User: The target is a DUF4468 domain-containing protein from Chitinophagaceae.

Target sequence: MKHLILLLLPLAIYNEAAAQKKLKMDVIKESGDTIWSTSEQRIYIQAGGPKAVGDYLKTTVLKTKAGYSLGLEIQTGRTNTFTIGRGAAADIELIDGTIVTLQSNSDNASRISRLNYGCYIFAYYRVDAGAFKQLQASPVKMIRIHASIGNMDYQIREKFSEAIQEQLIRISQKE

Starting binder: MSEEEEKEEEEIKEAKKLIEEVIKNKDDPEKKIEAIQKLQDFLQSSPHLRKKPLLLGYLVQPAGVSEESIFEVLRR

Computed backbone of the complex, before any changes:
């Protein structure tokens, strides 16, 4: 039985990105742990040219017993690899003026894709209760990623500005 | 509870089993390559996991498996 009670109607009517928000459940057999993750969404796209790879930023939100994490897949046209170390910051500037800073929970290294020769990295950031509340309350204006090669800034277009907010809302509805 | 969630759970269980085989063979390059190929073949035909490279990356992170070789399949 669906609990359509409180939230389904408002989410369905006014959110074009909502069609891509599907929560997926998995169960890690060891200990019975459950991992929830949202549909992945590209929230920054800068097309490449005929001879150049484009840049993008793709996000998911994960929920485990340990809490919430924001997962980022980042592609860049850089030719040199780089790292995002444990504790490295991601600064998320919200439209309401708040800046939420998250810290990477792992050491991550980029790779060069053999398909399109773009440089890409997966990084995961802890979302504690305070950050969760702030990110859920406002759309995103800009994301700054701290990496070994310096900061990478992503201005988020209005049509993608609610993606992380919506991912957090959807995943919070899971136990 | 849903039929789709049950199918995804089975995909995750099989993927984790295949990841463990990669770990088991980390010091034997030929067997490690074979284990990675089996994982890639499974993921390529996997209707749920193939659409979630970030979830997959989260799952393989403790194993030290090369994310490049796994995600090259999914990025096609």
């Amino acid at each position: 039985m669906k609990h359509l009670i409180l939230l389904l109607l408002p989410l369905a009517i006014y959110n074009e990105a909502a069609a891509q928000k599907k929560l997926k459940m998995d169960v890690i057999k060891e200990s019975g742990d459950t991992i929830w993750s949202t549909s992945e969404q590209r929230i920054y796209i800068q097309a490449g040219g005929p001879k150049a790879v484009g840049d993008y930023l793709k996000t998911t939100v994960l929920k485990t017993k340990a809490g919430y994490s924001l997962g980022l897949e980042i592609q860049t046209g850089r030719t040199n690899t780089f790292t995002i170390g444990r504790g490295a910051a991601a600064d998320i500037e919200l439209i309401d003026g708040t800046i939420v800073t998250l810290q990477s929970n792992s050491d991550n290294a980029s790779r060069i894709s053999r398909l399109n020769y773009g440089c890409y990295i997966f990084a995961y950031y802890r979302v504690d209760a305070g950050a969760f509340k702030q990110l859920q309350a406002s759309p995103v204006k800009m994301i700054r990623i701290h990496a070994s090669i310096g900061n990478m800034d992503y201005q988020i277009r209005e049509k993608f500005s609610e993606a992380i907010q919506e991912q957090l809302i959807r995943i919070s509805q899971k136990e | 509870m849903s039929e789709e969630e049950e199918k995804e759970e089975e995909e995750i269980k099989e993927a984790k089993k295949l990841i463990e085989e990669v770990i088991k063979n980390k010091d034997d390059p030929e067997k490690k390559i074979e284990a990675i190929q089996k994982l890639q073949d499974f993921l390529q035909s996997s209707p749920h996991l193939r659409k979630k490279p970030l979830l997959l990356g989260y799952l393989v992170q403790p194993a030290g498996v090369s994310e490049e070789s796994i995600f090259e399949v999914l990025r096609r």

Advisor: All structures and outcomes here come from computational prediction and have not been tested experimentally.

User: Does a candidate with the binder replacements E9P, K13R, L54F and G57H show enhanced affinity over the starting baseline?

Advisor: No, predicted affinity is greatly diminished, with no reliable pose. Binder L54, in helix 3, normally nestles among target strand residues including T60, L72, F122 and Y124. Larger rings at 54 and 57 may crowd that surface, and proline may disrupt helix 1, but these effects cannot be separated.

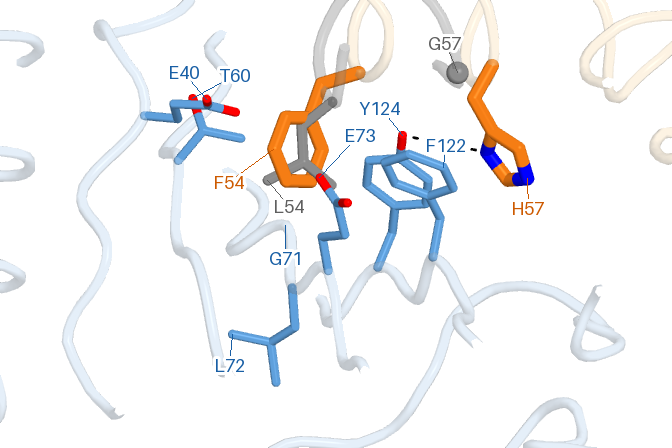
L54F and G57H near target T60, F122 and Y124, with old side chains gray, new ones orange and target residues blue. In every panel, a dashed line is a polar contact in that particular model; only those that persist from model to model count as bonds in the text.

User: Any binding penalty from E5S, K52P, L55F and E72D?

Advisor: Yes, a large predicted penalty, and the placement becomes uncertain. In the baseline, binder K52 hydrogen-bonds to target S37, the L55 backbone to target E40, and E72 to target S113 and R114. Proline lacks lysine's donor groups, which could contribute.

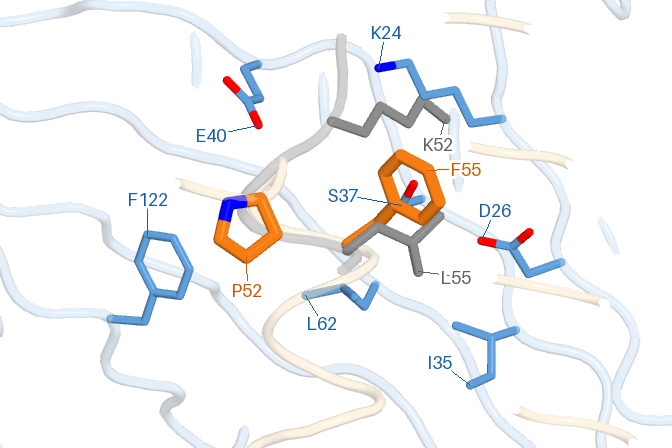
L55F and K52P near target I35, S37 and E40.

User: Suppose E8I, K16Y and R75K go in. What happens to binding?

Advisor: Predicted binding decreases. Binder I8 reaches target I28 as position 16 leaves it, and the pose moves. In helix 4, R75 hydrogen-bonds to target Y56 and Q75 and pairs with E73, whereas K75 keeps only a backbone bond to target R114. Lysine may be unable to reproduce arginine's branched network.

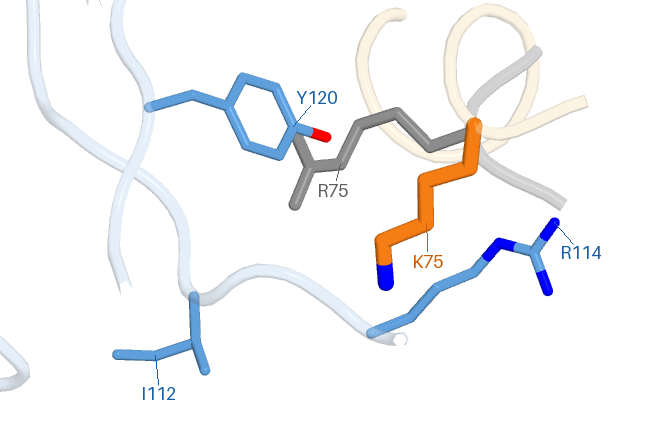
R75K near target R114 and Y120, with the old binder laid onto the new pose.

User: Does Q61S enhance affinity over the baseline?

Advisor: No, modelled affinity is diminished. Binder Q61, in helix 3, hydrogen-bonds to target S106 and N108 and rests against Y124. Serine makes no lasting contact, probably because it is too short.

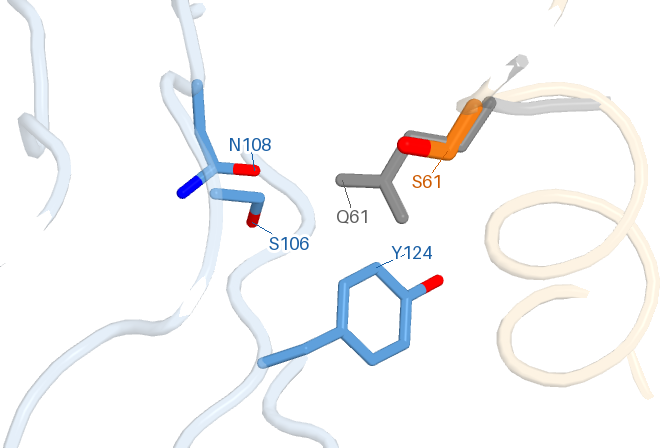
Q61S near target S106, N108 and Y124.

User: Any penalty from I12Y, L55S and E68Q?

Advisor: Yes, a heavy one is predicted, with no dependable pose. Binder I12 normally lies against target D26, and E68 against target R111. The candidate removes an acid near that arginine and a hydrophobic side chain at 55, though no replacement can be singled out.

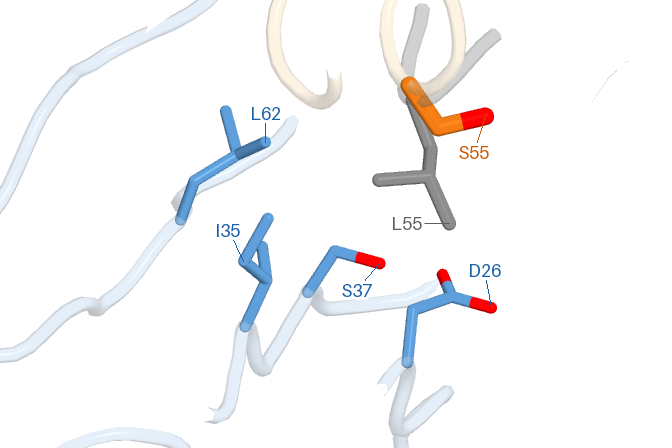
L55S near target D26, I35 and L62.

User: What happens to binding with G57L?

Advisor: Computed binding decreases sharply, and no trustworthy pose emerges. Binder G57 only grazes target F122 and Y124. Helix 3 probably passes too close to those rings to fit a leucine.

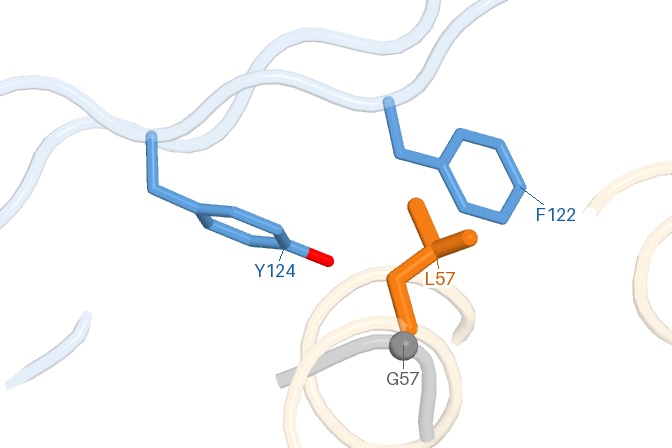
G57L near target F122 and Y124, with the variant laid onto the earlier design's pose.

User: Does the candidate with L55V, F71H and E72Y show enhanced affinity?

Advisor: No, predicted affinity is diminished and the pose is uncertain. Binder F71 normally leans on target F122, which the more polar histidine may suit less well, and β-branched valine may strain helix 3. Neither explanation is tested separately.

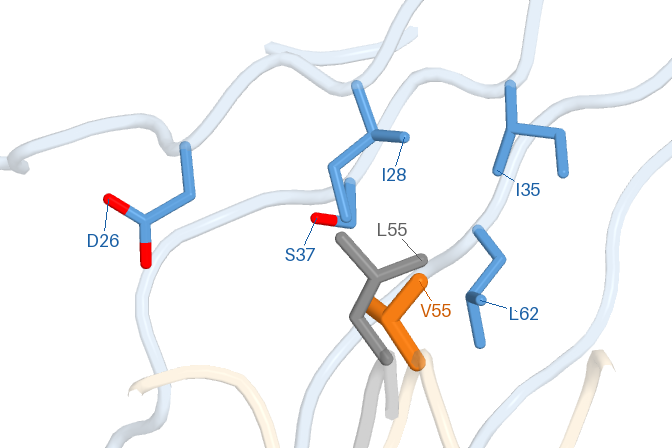
L55V near target I28, I35 and L62.

User: Any penalty from E8H?

Advisor: None predicted, and no bonus either. Binder E8, in helix 1, brushes target K24. Histidine settles against target I28 while binder K16 moves from I28 to E30, so contacts appear merely to be traded.

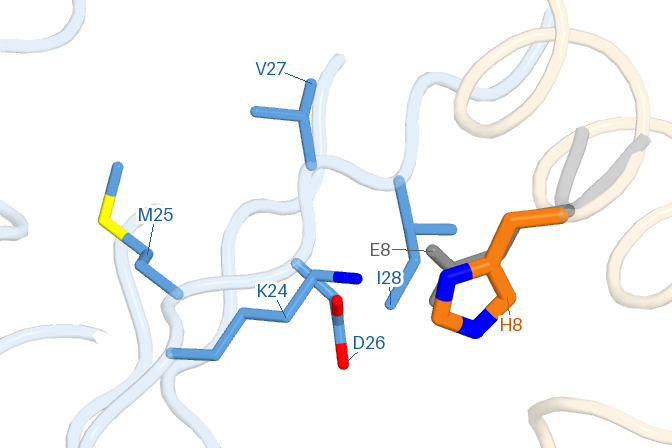
E8H near target K24, D26 and I28.

User: And what does E72Y alone do to binding?

Advisor: Predicted binding increases, making this the baseline. Binder Y72 gives up glutamate's hydrogen bonds to target S113 and R114 but still lies against R114. The pose adjusts, and binder K16 gains target I35 and the D33 backbone. The benefit may come from that repositioning.

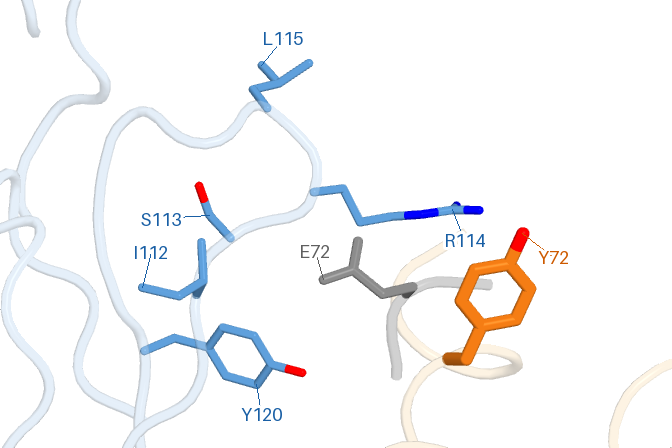
E72Y near target S113, R114 and L115.

User: Does G57S enhance affinity over this baseline?

Advisor: No, modelled affinity is much diminished, with no credible pose. Glycine barely meets target F122 and Y124, yet in this arrangement even a small side chain seems hard to accommodate there.

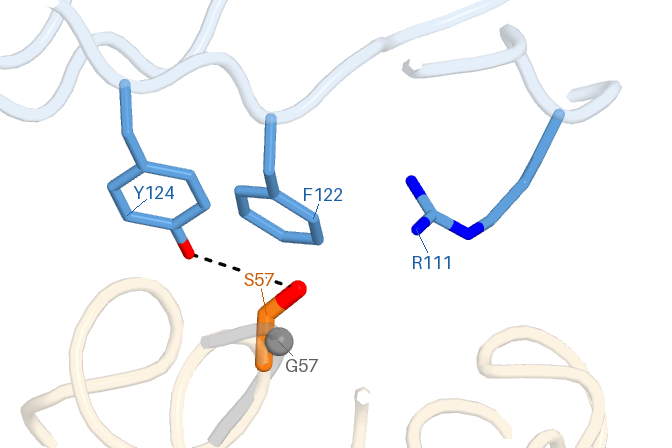
G57S near target R111, F122 and Y124.

User: Any penalty from Y72D?

Advisor: None predicted, and no bonus, so Y72 stays. Aspartate also rests against target R114, suggesting the ring is dispensable. Binder E68 gains a salt bridge to R114, while binder K16 loses target D33 and I35.

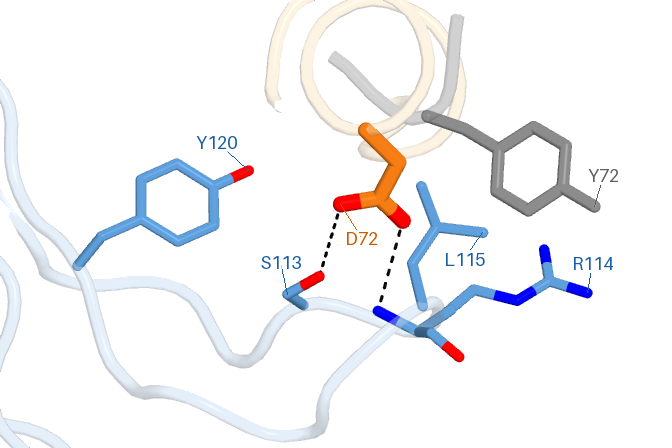
Y72D near target S113, R114 and L115.

User: Suppose E5V, K16N, K51N and E67K are introduced. What happens?

Advisor: Expected binding decreases steeply. Salt bridges from binder E5 to target K174 and from binder E67 to target R111 disappear. The pose slides: N16 meets target K29 and E30, K67 bonds to target N108, and binder K52 releases target S37. Losing acids beside basic residues plausibly contributes.

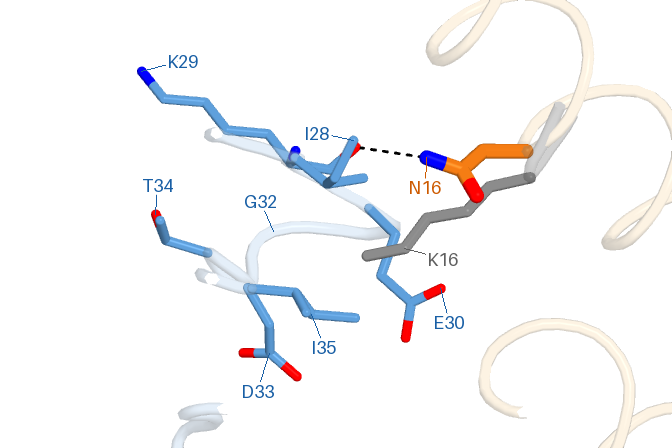
K16N near target K29, E30, D33 and I35.

User: Does the candidate with K16D, E67Q, E68F and R75N show enhanced affinity?

Advisor: No, computed affinity is far lower, in a displaced pose. Binder D16 loses target D33 and I35, Q67 loses the salt bridge to target R111, and F68 adds little. N75 abandons arginine's network with target Y56, E73 and Q75. Any of these losses could matter.

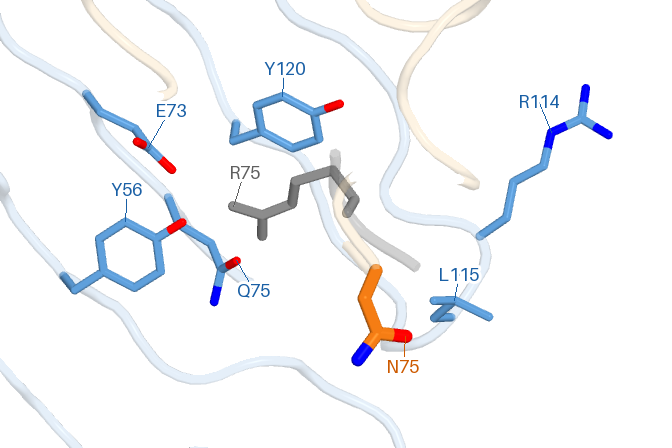
R75N near target Y56, E73 and Q75.

User: Any penalty from S66D, E68D and Y72D?

Advisor: None; the prediction is a bonus, and all three join the baseline. Binder D68 forms a salt bridge with target R111, which E68 only skimmed. D72 hydrogen-bonds to the target R114 backbone, while loop residue D66 makes no steady contact. Since Y72D alone is neutral, the gain probably involves the other replacements, with short acids suiting this arginine-rich patch.

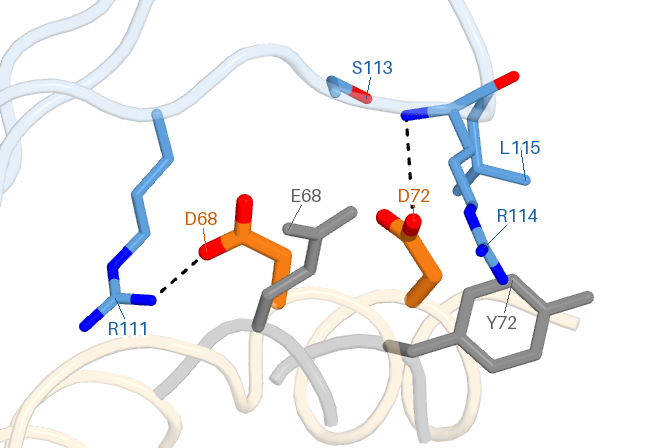
Y72D and E68D near target R111 and R114.

User: What happens to binding with P53S, G57S, L59M and F71Y?

Advisor: Predicted binding increases in a different pose, and this becomes the baseline. Binder P53 hardly engages the target, whereas S53 hydrogen-bonds to target E40, K58 and E73, using hydroxyl and backbone NH groups that proline lacks. S57 sits against target F122, M59 reaches target I28, and Y71 leaves target R111 and F122. G57S is harmful alone on an earlier baseline, so the new arrangement may make room for it. No single replacement can take the credit.

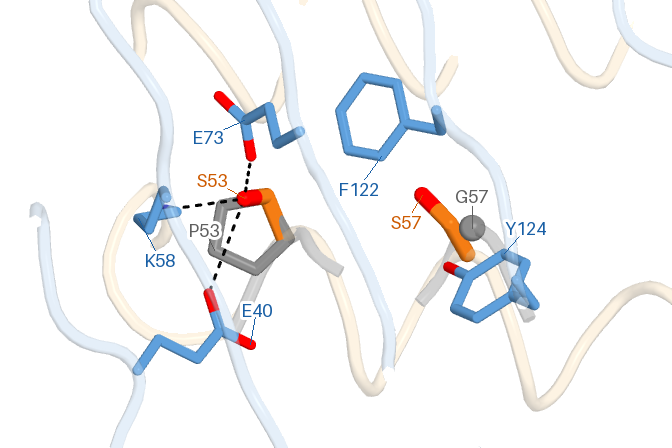
P53S and G57S near target E40, K58, E73 and F122.

User: Do K38I, Y58S and D66N together enhance affinity?

Advisor: No, predicted affinity is greatly diminished, without a settled pose. Binder Y58 covers target L62, T64 and Y124, which serine is too small to do. Binder K38 and D66 make only glancing contacts, so losing the ring is the likeliest cause, though it is not isolated.

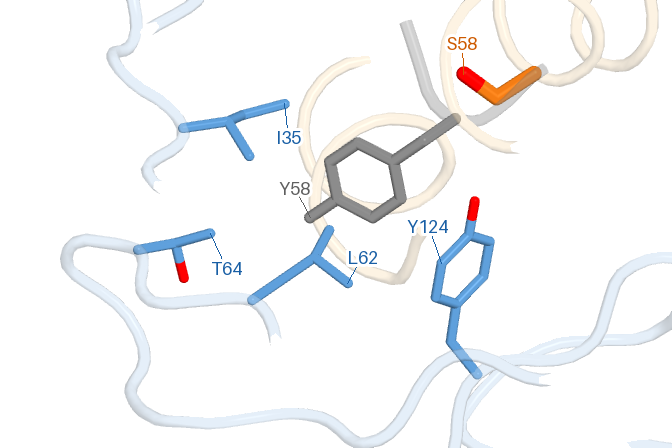
Y58S near target L62, T64 and Y124.

User: Any penalty from K51A?

Advisor: Yes, a large predicted penalty, and the binder docks differently. Binder K51, in the loop before helix 3, only brushes target E40 and K58, and alanine has no stable contact. These contacts do not explain so large a drop.

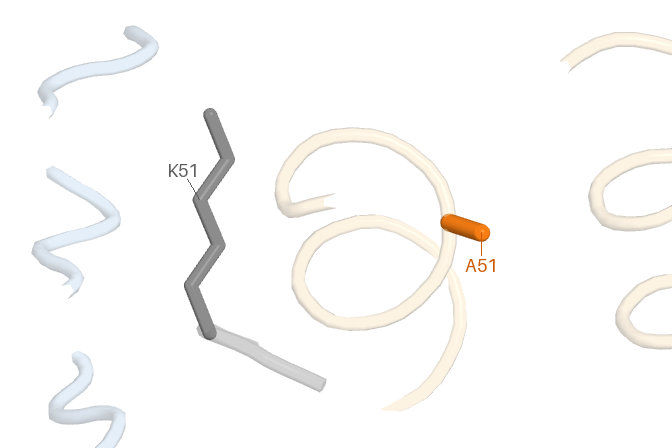
K51A, with the old binder laid onto the new pose.

User: Which design is best overall, and what does this target want?

Advisor: The best carries P53S, G57S, L59M, S66D, E68D, F71Y and E72D. It is predicted to bind far better than the start, with a confidently modelled interface.

Final binder: MSEEEEKEEEEIKEAKKLIEEVIKNKDDPEKKIEAIQKLQDFLQSSPHLRKKSLLLSYMVQPAGVDEDSIYDVLRR

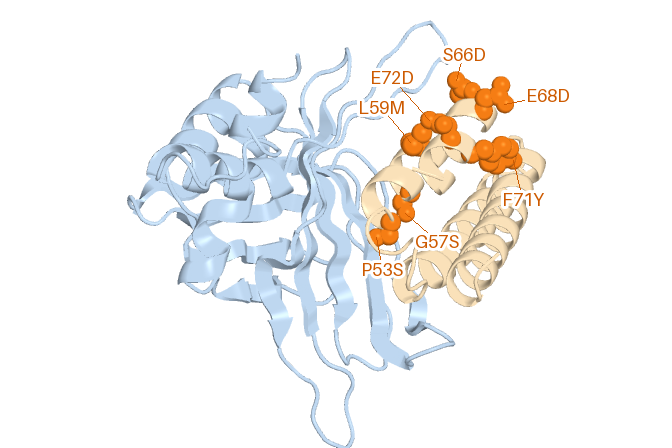
The whole final complex, with the target pale blue, the binder pale orange and side chains that differ from the start as orange spheres.

The predictions favor an anchor in binder helix 3. L54 fills the strand surface around target T60, L72, F122 and Y124, and the aromatic Y58 covers target L62 and T64. Their backbones both bond to target Y124. A small hydroxyl at binder 53 suits target E40, K58 and E73, while hydrophobic L55 and M59 meet target D26 and I28, respectively.

In the final pose, polar side chains on binder helix 2 take over the area first held by helix 4. Q37 meets target A109 and R111, Q40 lies on target F122, D41 bonds to target S113, and Q44 bonds to target Y56 and Q75. Binder Q61, R75 and the helix 4 acids appear useful in earlier poses but are not among the main final contacts.

The predictions argue against bulk at binder 57, where even serine is tolerated only alongside other replacements, and against alanine at 51. Less certainly, since these changes come in groups, they discourage enlarging L54, replacing L55 or shrinking Y58.